Researcher: How does a nanobody grip a surface where oily side chains sit among charged ones that are costly to strip of water? The target is the molybdopterin synthase sulfur carrier subunit from Planctomycetota.

Target sequence: MEVQVRLFAGFREGRFNRRAVEVPDGSCLGDLFEQLDLPKGRATIRMVNGRHAELDCPLAADDVVAIFPAIAGG

Starting nanobody: QVQLVESGGRLVQTGGSLRLSCAASGDTFSIDLVGWFRQAPGKEREFVAAIMWDDRMTYYADSVAGRFTISRDNAKNTVALQMNSLKPEDTAIYYCAASSDDVSSDYFHYWGQGTQVTVSS

Folding the sequences together gives this model.
């Protein structure tokens, strides 16, 4: 299935700004983070369809995922 | 380069409403995300809300969802934060911040100087 991923600030470096990303059906947000080699730290804001999501949040086709820094410092 | 200037912070009573504004100037064509952060005395700066510059998709911290609304003025390089149902715990200096697609950083690269919001009980 495909999800729409938006990366901001330093998360873009060596990756992309916006991309449709293919993930296995039944993937969660944490699986996407592993696939993209994204940091899982608490300074990271994770949004699925405009709502905050935990790494165990299940993904569905055409979900919009946005990842950006939570605070200064890191 | 981008300059950000916040305005609208003041003293309000619990349950009141307040509208903050952030004016962006300079090389604003590279801005892709504008956000609001806040810092209460003795606490770390925390995320409040953000808006995509182009498609205006919005993002909110759980603590403000349903009470605050972030928006962008089409005719101006301004972003607004409408704050309703204010609580004493919303007391903080509110900062506007911007991410740019031409600057790589672990943070939002551009920051304003902040505007004080005080909510009395």
């Amino acid at each position: 299935m495909e999800v729409q991923v938006r990366l901001f600030a330093g998360f873009r470096e060596g990756r992309f700004n916006r991309r449709a990303v293919e993930v296995p059906d039944g993937s969660c947000l944490g699986d996407l983070f592993e696939q993209l080699d994204l940091p899982k730290g608490r300074a990271t804001i994770r949004m699925v369809n405009g709502r905050h999501a935990e790494l165990d949040c299940p993904l569905a086709a055409d979900d919009v995922v946005a990842i950006f820094p939570a605070i200064a410092g890191g | 380069q981008v300059q950000l200037v916040e305005s609208g912070g003041r003293l309000v009573q619990t349950g009141g409403s307040l509208r903050l504004s952030c004016a962006a100037s300079g090389d604003t064509f590279s801005i892709d995300l504008v956000g609001w952060f806040r810092q209460a005395p003795g606490k770390e700066r925390e995320f409040v809300a953000a808006i995509m510059w182009d498609d205006r998709m919005t993002y909110y911290a759980d603590s403000v969802a349903g009470r605050f609304t972030i928006s962008r003025d089409n005719a101006k390089n301004t972003v607004a934060l409408q704050m309703n149902s204010l609580k004493p715990e919303d007391t903080a200096i509110y900062y506007c911040a911007a991410s740019s697609d031409d600057v790589s950083s672990d943070y939002f690269h551009y920051w304003g100087q902040g505007t004080q919001v005080t909510v009395s009980s």

Modeller: Every structure and effect on binding here is a computed estimate, untested by experiment. Numbering is sequential along each chain rather than by an antibody scheme, and mutations always belong to the binder.

Researcher: With the starting design as the current lead, how do D101G, S104F and S105D in CDR3 look for binding?

Modeller: Unremarkable, with predicted binding about unchanged. The start has no reliable placement on the target. Here F104 rests against the target's R12 and E13, and D105 makes a backbone hydrogen bond to target G10, but these bring no advantage and the mutations are dropped.

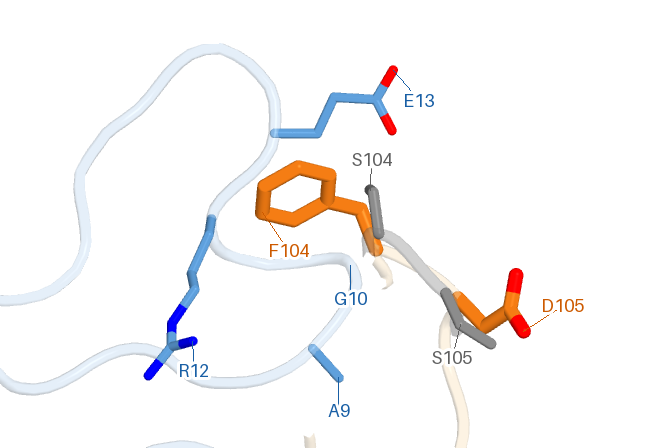
S104F and S105D, with old side chains gray, new ones orange, and target A9, G10, R12 and E13 blue. These views use one predicted model apiece and draw its polar contacts as dashes; the text follows the consensus of the predictions, so the two can differ.

Researcher: What would you anticipate from D32W, T58Q and D101T, one in each CDR?

Modeller: A decline in predicted binding. Two negative charges go and a bulky ring arrives, but neither design docks convincingly, so contacts cannot explain it.

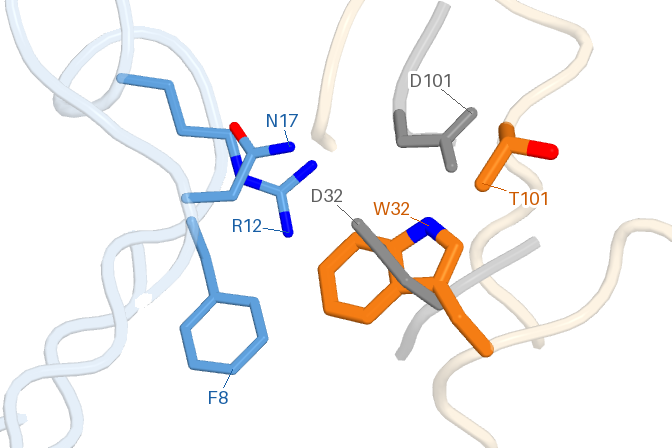
D32W and D101T near target F8, R12 and N17.

Researcher: Should S100A, S105V and Y107H in CDR3 bind worse than the current lead?

Modeller: No, about the same in the prediction. H107 lies against target G73, and V105 bonds to target G10 through backbone atoms, which many side chains could allow. The start stays.

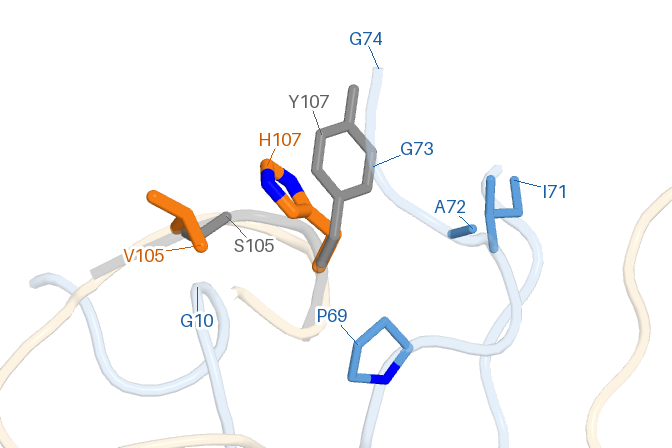
Y107H and S105V with target G10, P69, I71, A72 and G73.

Researcher: How does Y59H in CDR2 look, with S99R and S100T in CDR3?

Modeller: Poor; modelled binding deteriorates. Position 59 gets a smaller, more polar ring and 99 a positive charge, but there is no dependable structure to show which matters.

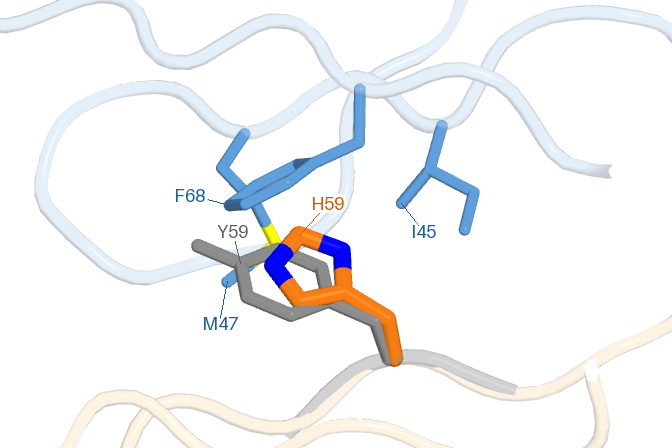
Y59H near target I45, M47 and F68, with the old binder laid onto the new pose.

Researcher: What about Y59I, with S104N and F108I in CDR3?

Modeller: A predicted decline. Two aromatic rings give way to branched side chains, though the placement is too uncertain to identify any lost packing.

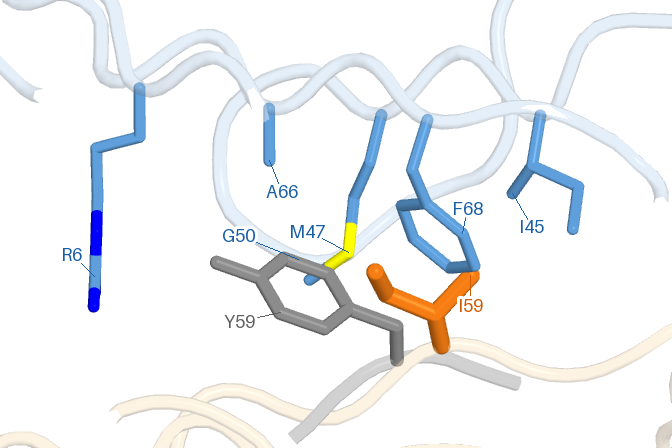
Y59I among target I45, M47, G50, A66 and F68.

Researcher: Should Y59W, S99K and F108L weaken binding?

Modeller: Yes, they are expected to bind worse than the start, again without a settled pose. Both steps that put a positive charge at 99 lose ground, but both also alter 59, so the cause is open.

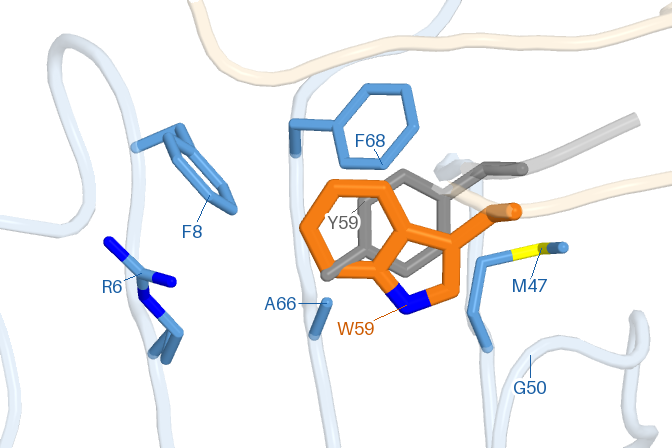
Y59W beside target R6, F8, M47 and F68.

Researcher: How does M52W in CDR2 look, paired with F108I?

Modeller: Neutral, with computed binding about unchanged. Adding a ring in one loop and removing one from another leaves the docking unresolved, and the start remains the current lead.

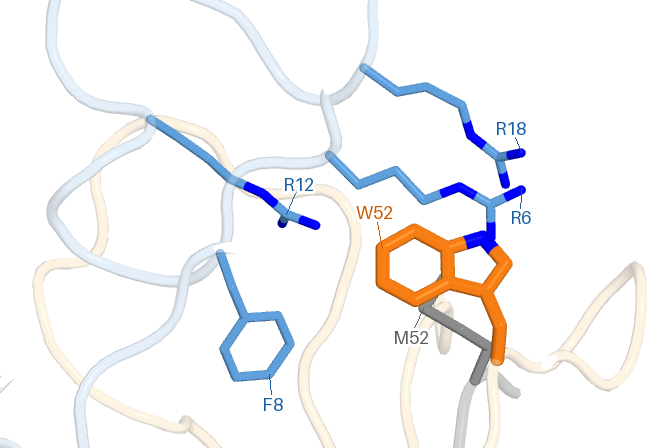
M52W near target R6, F8, R12 and R18.

Researcher: What would you expect from M52E, with D106K in CDR3?

Modeller: A large improvement in predicted binding. The nanobody now has a defined pose, with E52 forming salt bridges to the target's R6 and R18 and packing against R6 and F8. Glutamate suits such a spot, offering a carboxylate to the arginines and methylene groups to the ring. K106 only grazes target A9, G10 and P69, so E52 is the likelier cause, though this step does not separate them. Both enter the current lead.

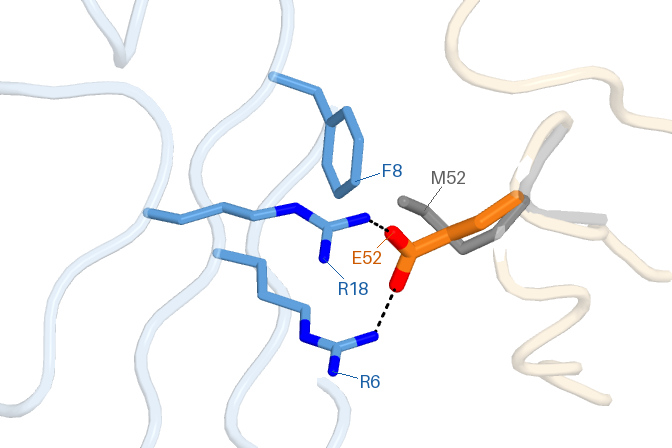
M52E with target R6, F8 and R18.

Researcher: Should adding E52D and M57F in CDR2, plus D101E, make binding worse?

Modeller: No, it is predicted to improve, and all three are carried forward. Where M57 touches target N49, the broader F57 also reaches R6, G50 and V64. D52 keeps both salt bridges but gives up its packing, while E101 remains marginal. Elsewhere, binder S100 gains a backbone hydrogen bond to target R12, and binder D55 loses its salt bridge to R18. The ring's wider coverage plausibly outweighs those losses.

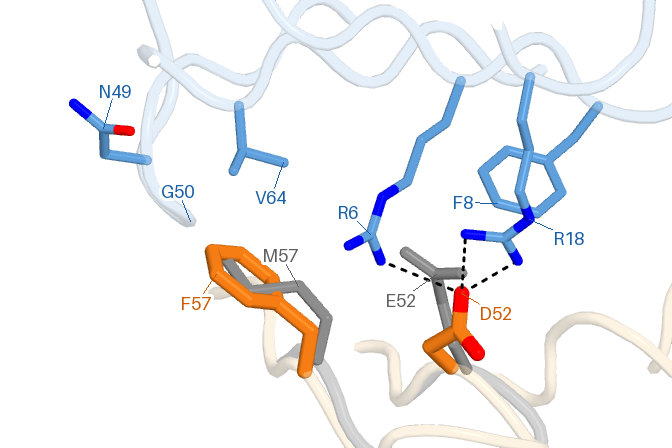
M57F and E52D with target R6, F8, R18, N49, G50 and V64.

Researcher: How do D52E and D54F, both in CDR2, look?

Modeller: Unfavorable; predicted binding falls. E52 recovers its packing against target R6 and F8, binder D55 regains its bridge to R18, and position 54 has no lasting contact either way. These contacts do not explain the decline.

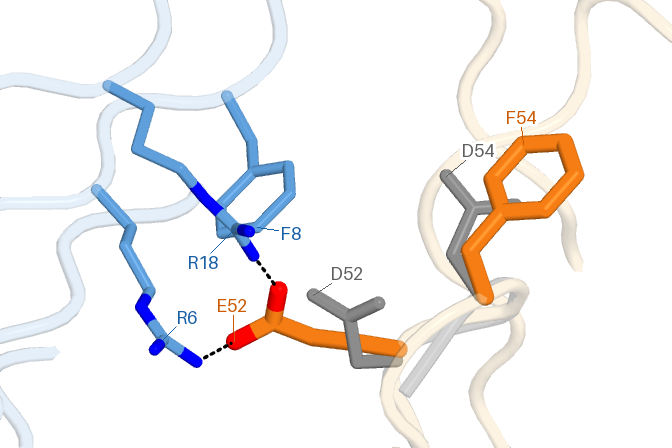
D52E and D54F with target R6, F8 and R18.

Researcher: What do you anticipate from L33E in CDR1 with Y107N?

Modeller: A steep predicted decline, and the defined pose is lost. L33 sits against the target's F8 and F68, whereas Y107 only skims the surface. Putting a charge against two aromatic rings is the more likely problem.

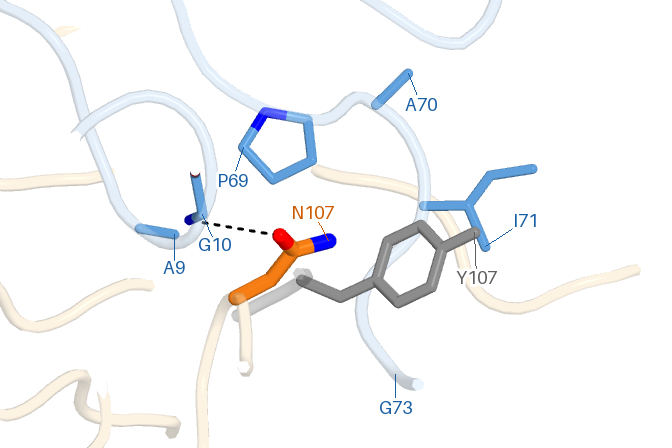
Y107N near target A9, G10, P69 and A70.

Researcher: Should L33F with Y59R bind worse than the current lead?

Modeller: Yes, far worse by prediction, with no reliable docking. Y59 hydrogen-bonds to target R6 and covers M47, G50, A66 and F68. Arginine would bring positive charge to that largely nonpolar patch, and phenylalanine may be too bulky for L33's place against F8 and F68. Either could be responsible.

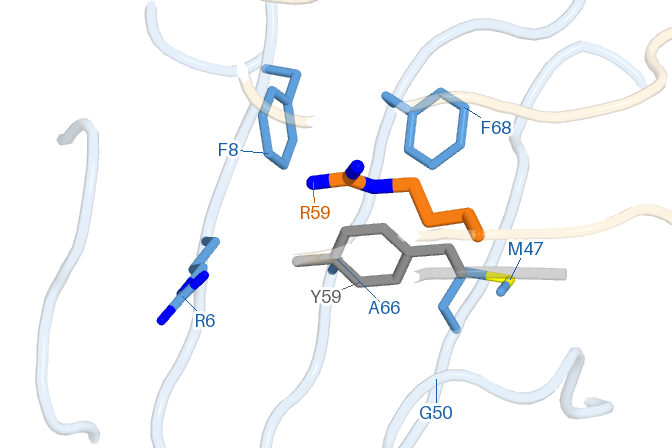
Y59R among target R6, M47, G50, A66 and F68.

Researcher: How do T58S, S100Y and S105H look?

Modeller: Poor; computed binding weakens. Position 58 stays peripheral, and H105 retains the backbone bond to target G10. Y100 loses serine's backbone hydrogen bond to target R12, but binder E101 picks one up, so the contacts give only a partial explanation.

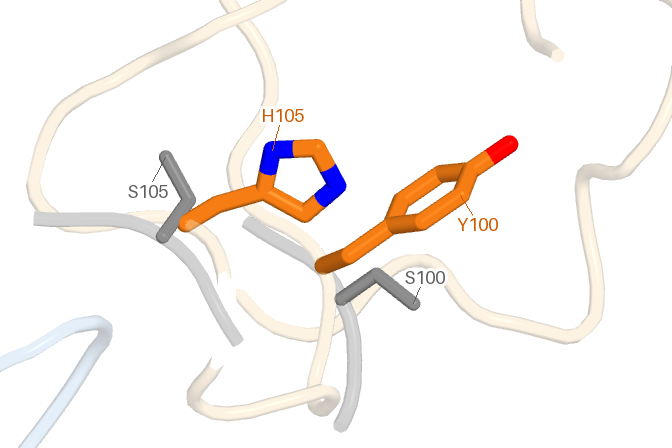
S105H and S100Y, with no target residue near enough to draw.

Researcher: What outcome would S100D, S105L and F108D give?

Modeller: A large drop in predicted binding. F108 lies against target F68 and P69, while aspartate there makes no stable contact. L105 also loses the backbone bond to target G10, although D100 keeps the one to R12. Losing both the ring and that bond probably loosens CDR3.

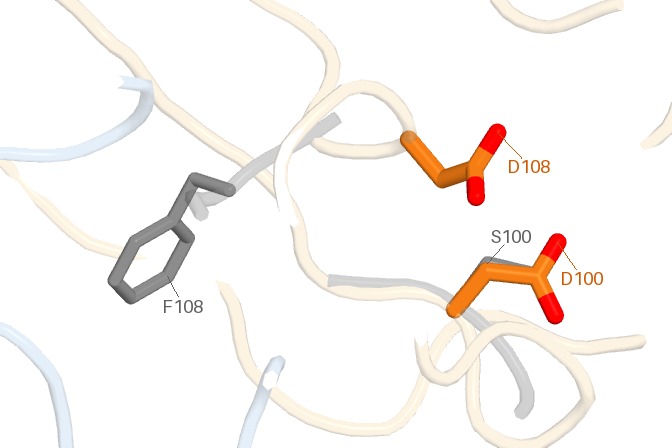
F108D and S100D, with the old binder laid onto the new pose and no target residue near enough to draw.

Researcher: Should L33I and D52N bind worse?

Modeller: Yes, worse in the model. I33 keeps target F8 but loses F68, and neutral N52 trades the salt bridges to R6 and R18 for a hydrogen bond to R6. Binder D54 and D55 now pair with R18, apparently without compensating. Shape at 33, charge at 52, or both seem to matter.

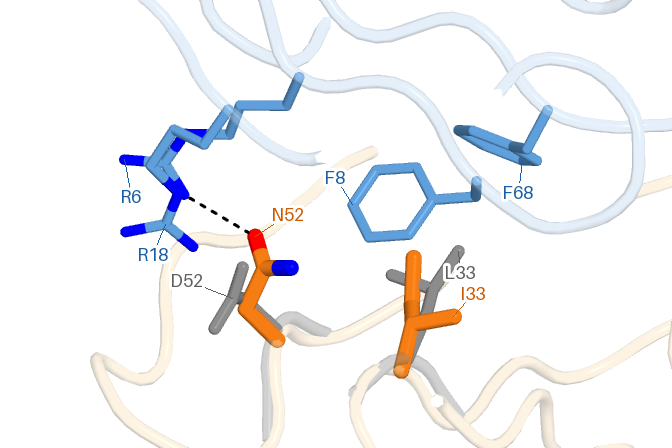
D52N and L33I with target R6, F8, R18 and F68.

Researcher: How do D52E, D54F and S99D look together?

Modeller: Promising: predicted binding improves, and this becomes the current lead. S99 merely brushes the target's F8, A9 and R12. D99 packs against F8 and A9, hydrogen-bonds to the A9 backbone and forms a salt bridge with R12. Binder D32 also gains a hydrogen bond to N17 and a bridge to R18, while binder D55 switches from R6 to R18. Since D52E and D54F alone set back the same parent, S99D earns the credit, probably because its short acid satisfies both a backbone amide and an arginine.

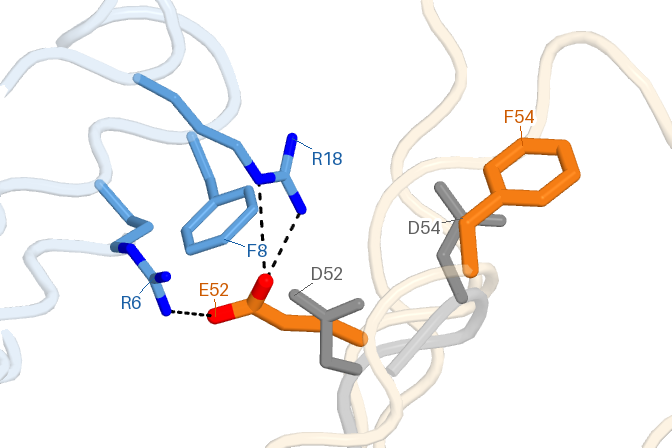
D52E and D54F beside target R6, F8 and R18.

Researcher: What would you anticipate from D32S, E52L and Y59T?

Modeller: A sharp decline in modelled binding. S32 and L52 still touch target F8, but their predecessors' polar links to R6, N17 and R18 vanish. T59 keeps target M47 and F68 and bonds to target H52, yet loses G50 and A66, and binder Y60 loses its backbone bond to G50. New contacts elsewhere seem unable to replace two acids and a ring.

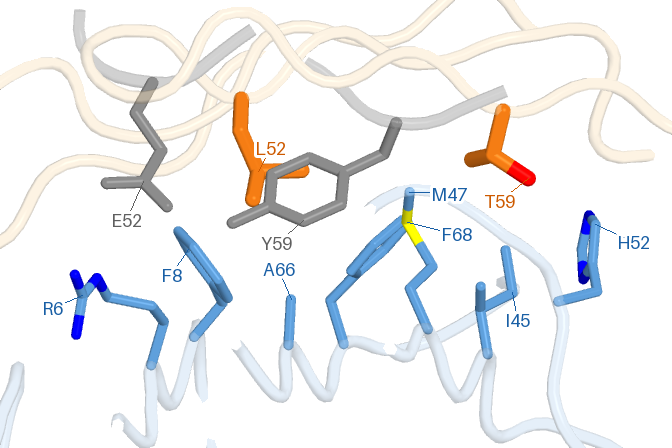
Y59T and E52L with target R6, F8, M47, H52 and F68.

Researcher: Should E52K, S104N and F108G bind worse than the current lead?

Modeller: Yes, far worse in the prediction, with no trustworthy pose. Lysine would face the target's R6 and R18 with a like charge, and glycine removes the ring that covers F68 and P69. Both are plausible causes, whereas S104 has little contact to lose.

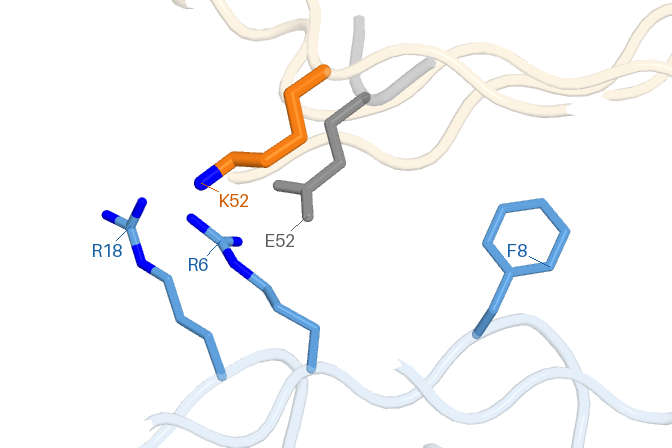
E52K near target R6, F8 and R18.

Researcher: Which design comes out best overall?

Modeller: The one carrying M52E, D54F, M57F, S99D, D101E and D106K. It has a confidently modelled interface and is predicted to bind far better than the start.

Final sequence: QVQLVESGGRLVQTGGSLRLSCAASGDTFSIDLVGWFRQAPGKEREFVAAIEWFDRFTYYADSVAGRFTISRDNAKNTVALQMNSLKPEDTAIYYCAADSEDVSSKYFHYWGQGTQVTVSS

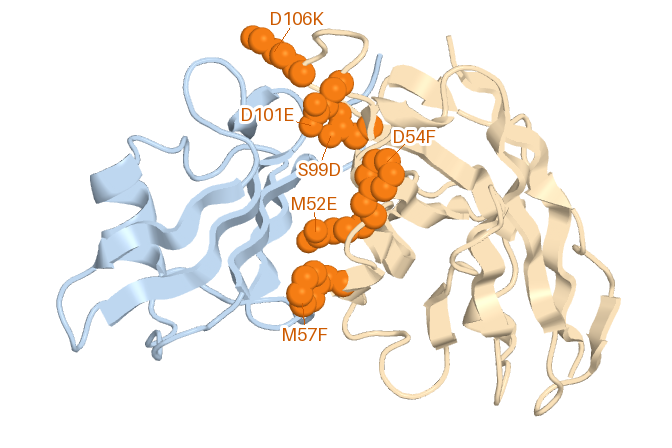
The whole final complex, with the target pale blue, the binder pale orange and side chains that differ from the start as orange spheres.

Researcher: So what does this target want from a binder?

Modeller: The predictions favor acids placed against its arginines: aspartate at binder 99 for R12, glutamate or aspartate at 52 for R6 and R18, and D32 and D55 for R18. The evidence is cleanest at 99, since the rest comes from contacts and combined mutations.

They also favor covering its nonpolar patches, with binder L33 against F8 and F68, Y59 against M47, A66 and F68, F57 against V64, and F108 against F68 and P69. Framework F47 adds packing, and binder Y60, S100 and S105 supply backbone hydrogen bonds. F54, E101 and K106 come along without any demonstrated benefit of their own.

On these predictions, avoid a neutral or positive residue at 52, a positive one at 99, changes of shape or charge at 33, and loss of the rings at 59 and 108. Acids belong where an arginine can meet them, and hydrophobic side chains belong over the target's F68.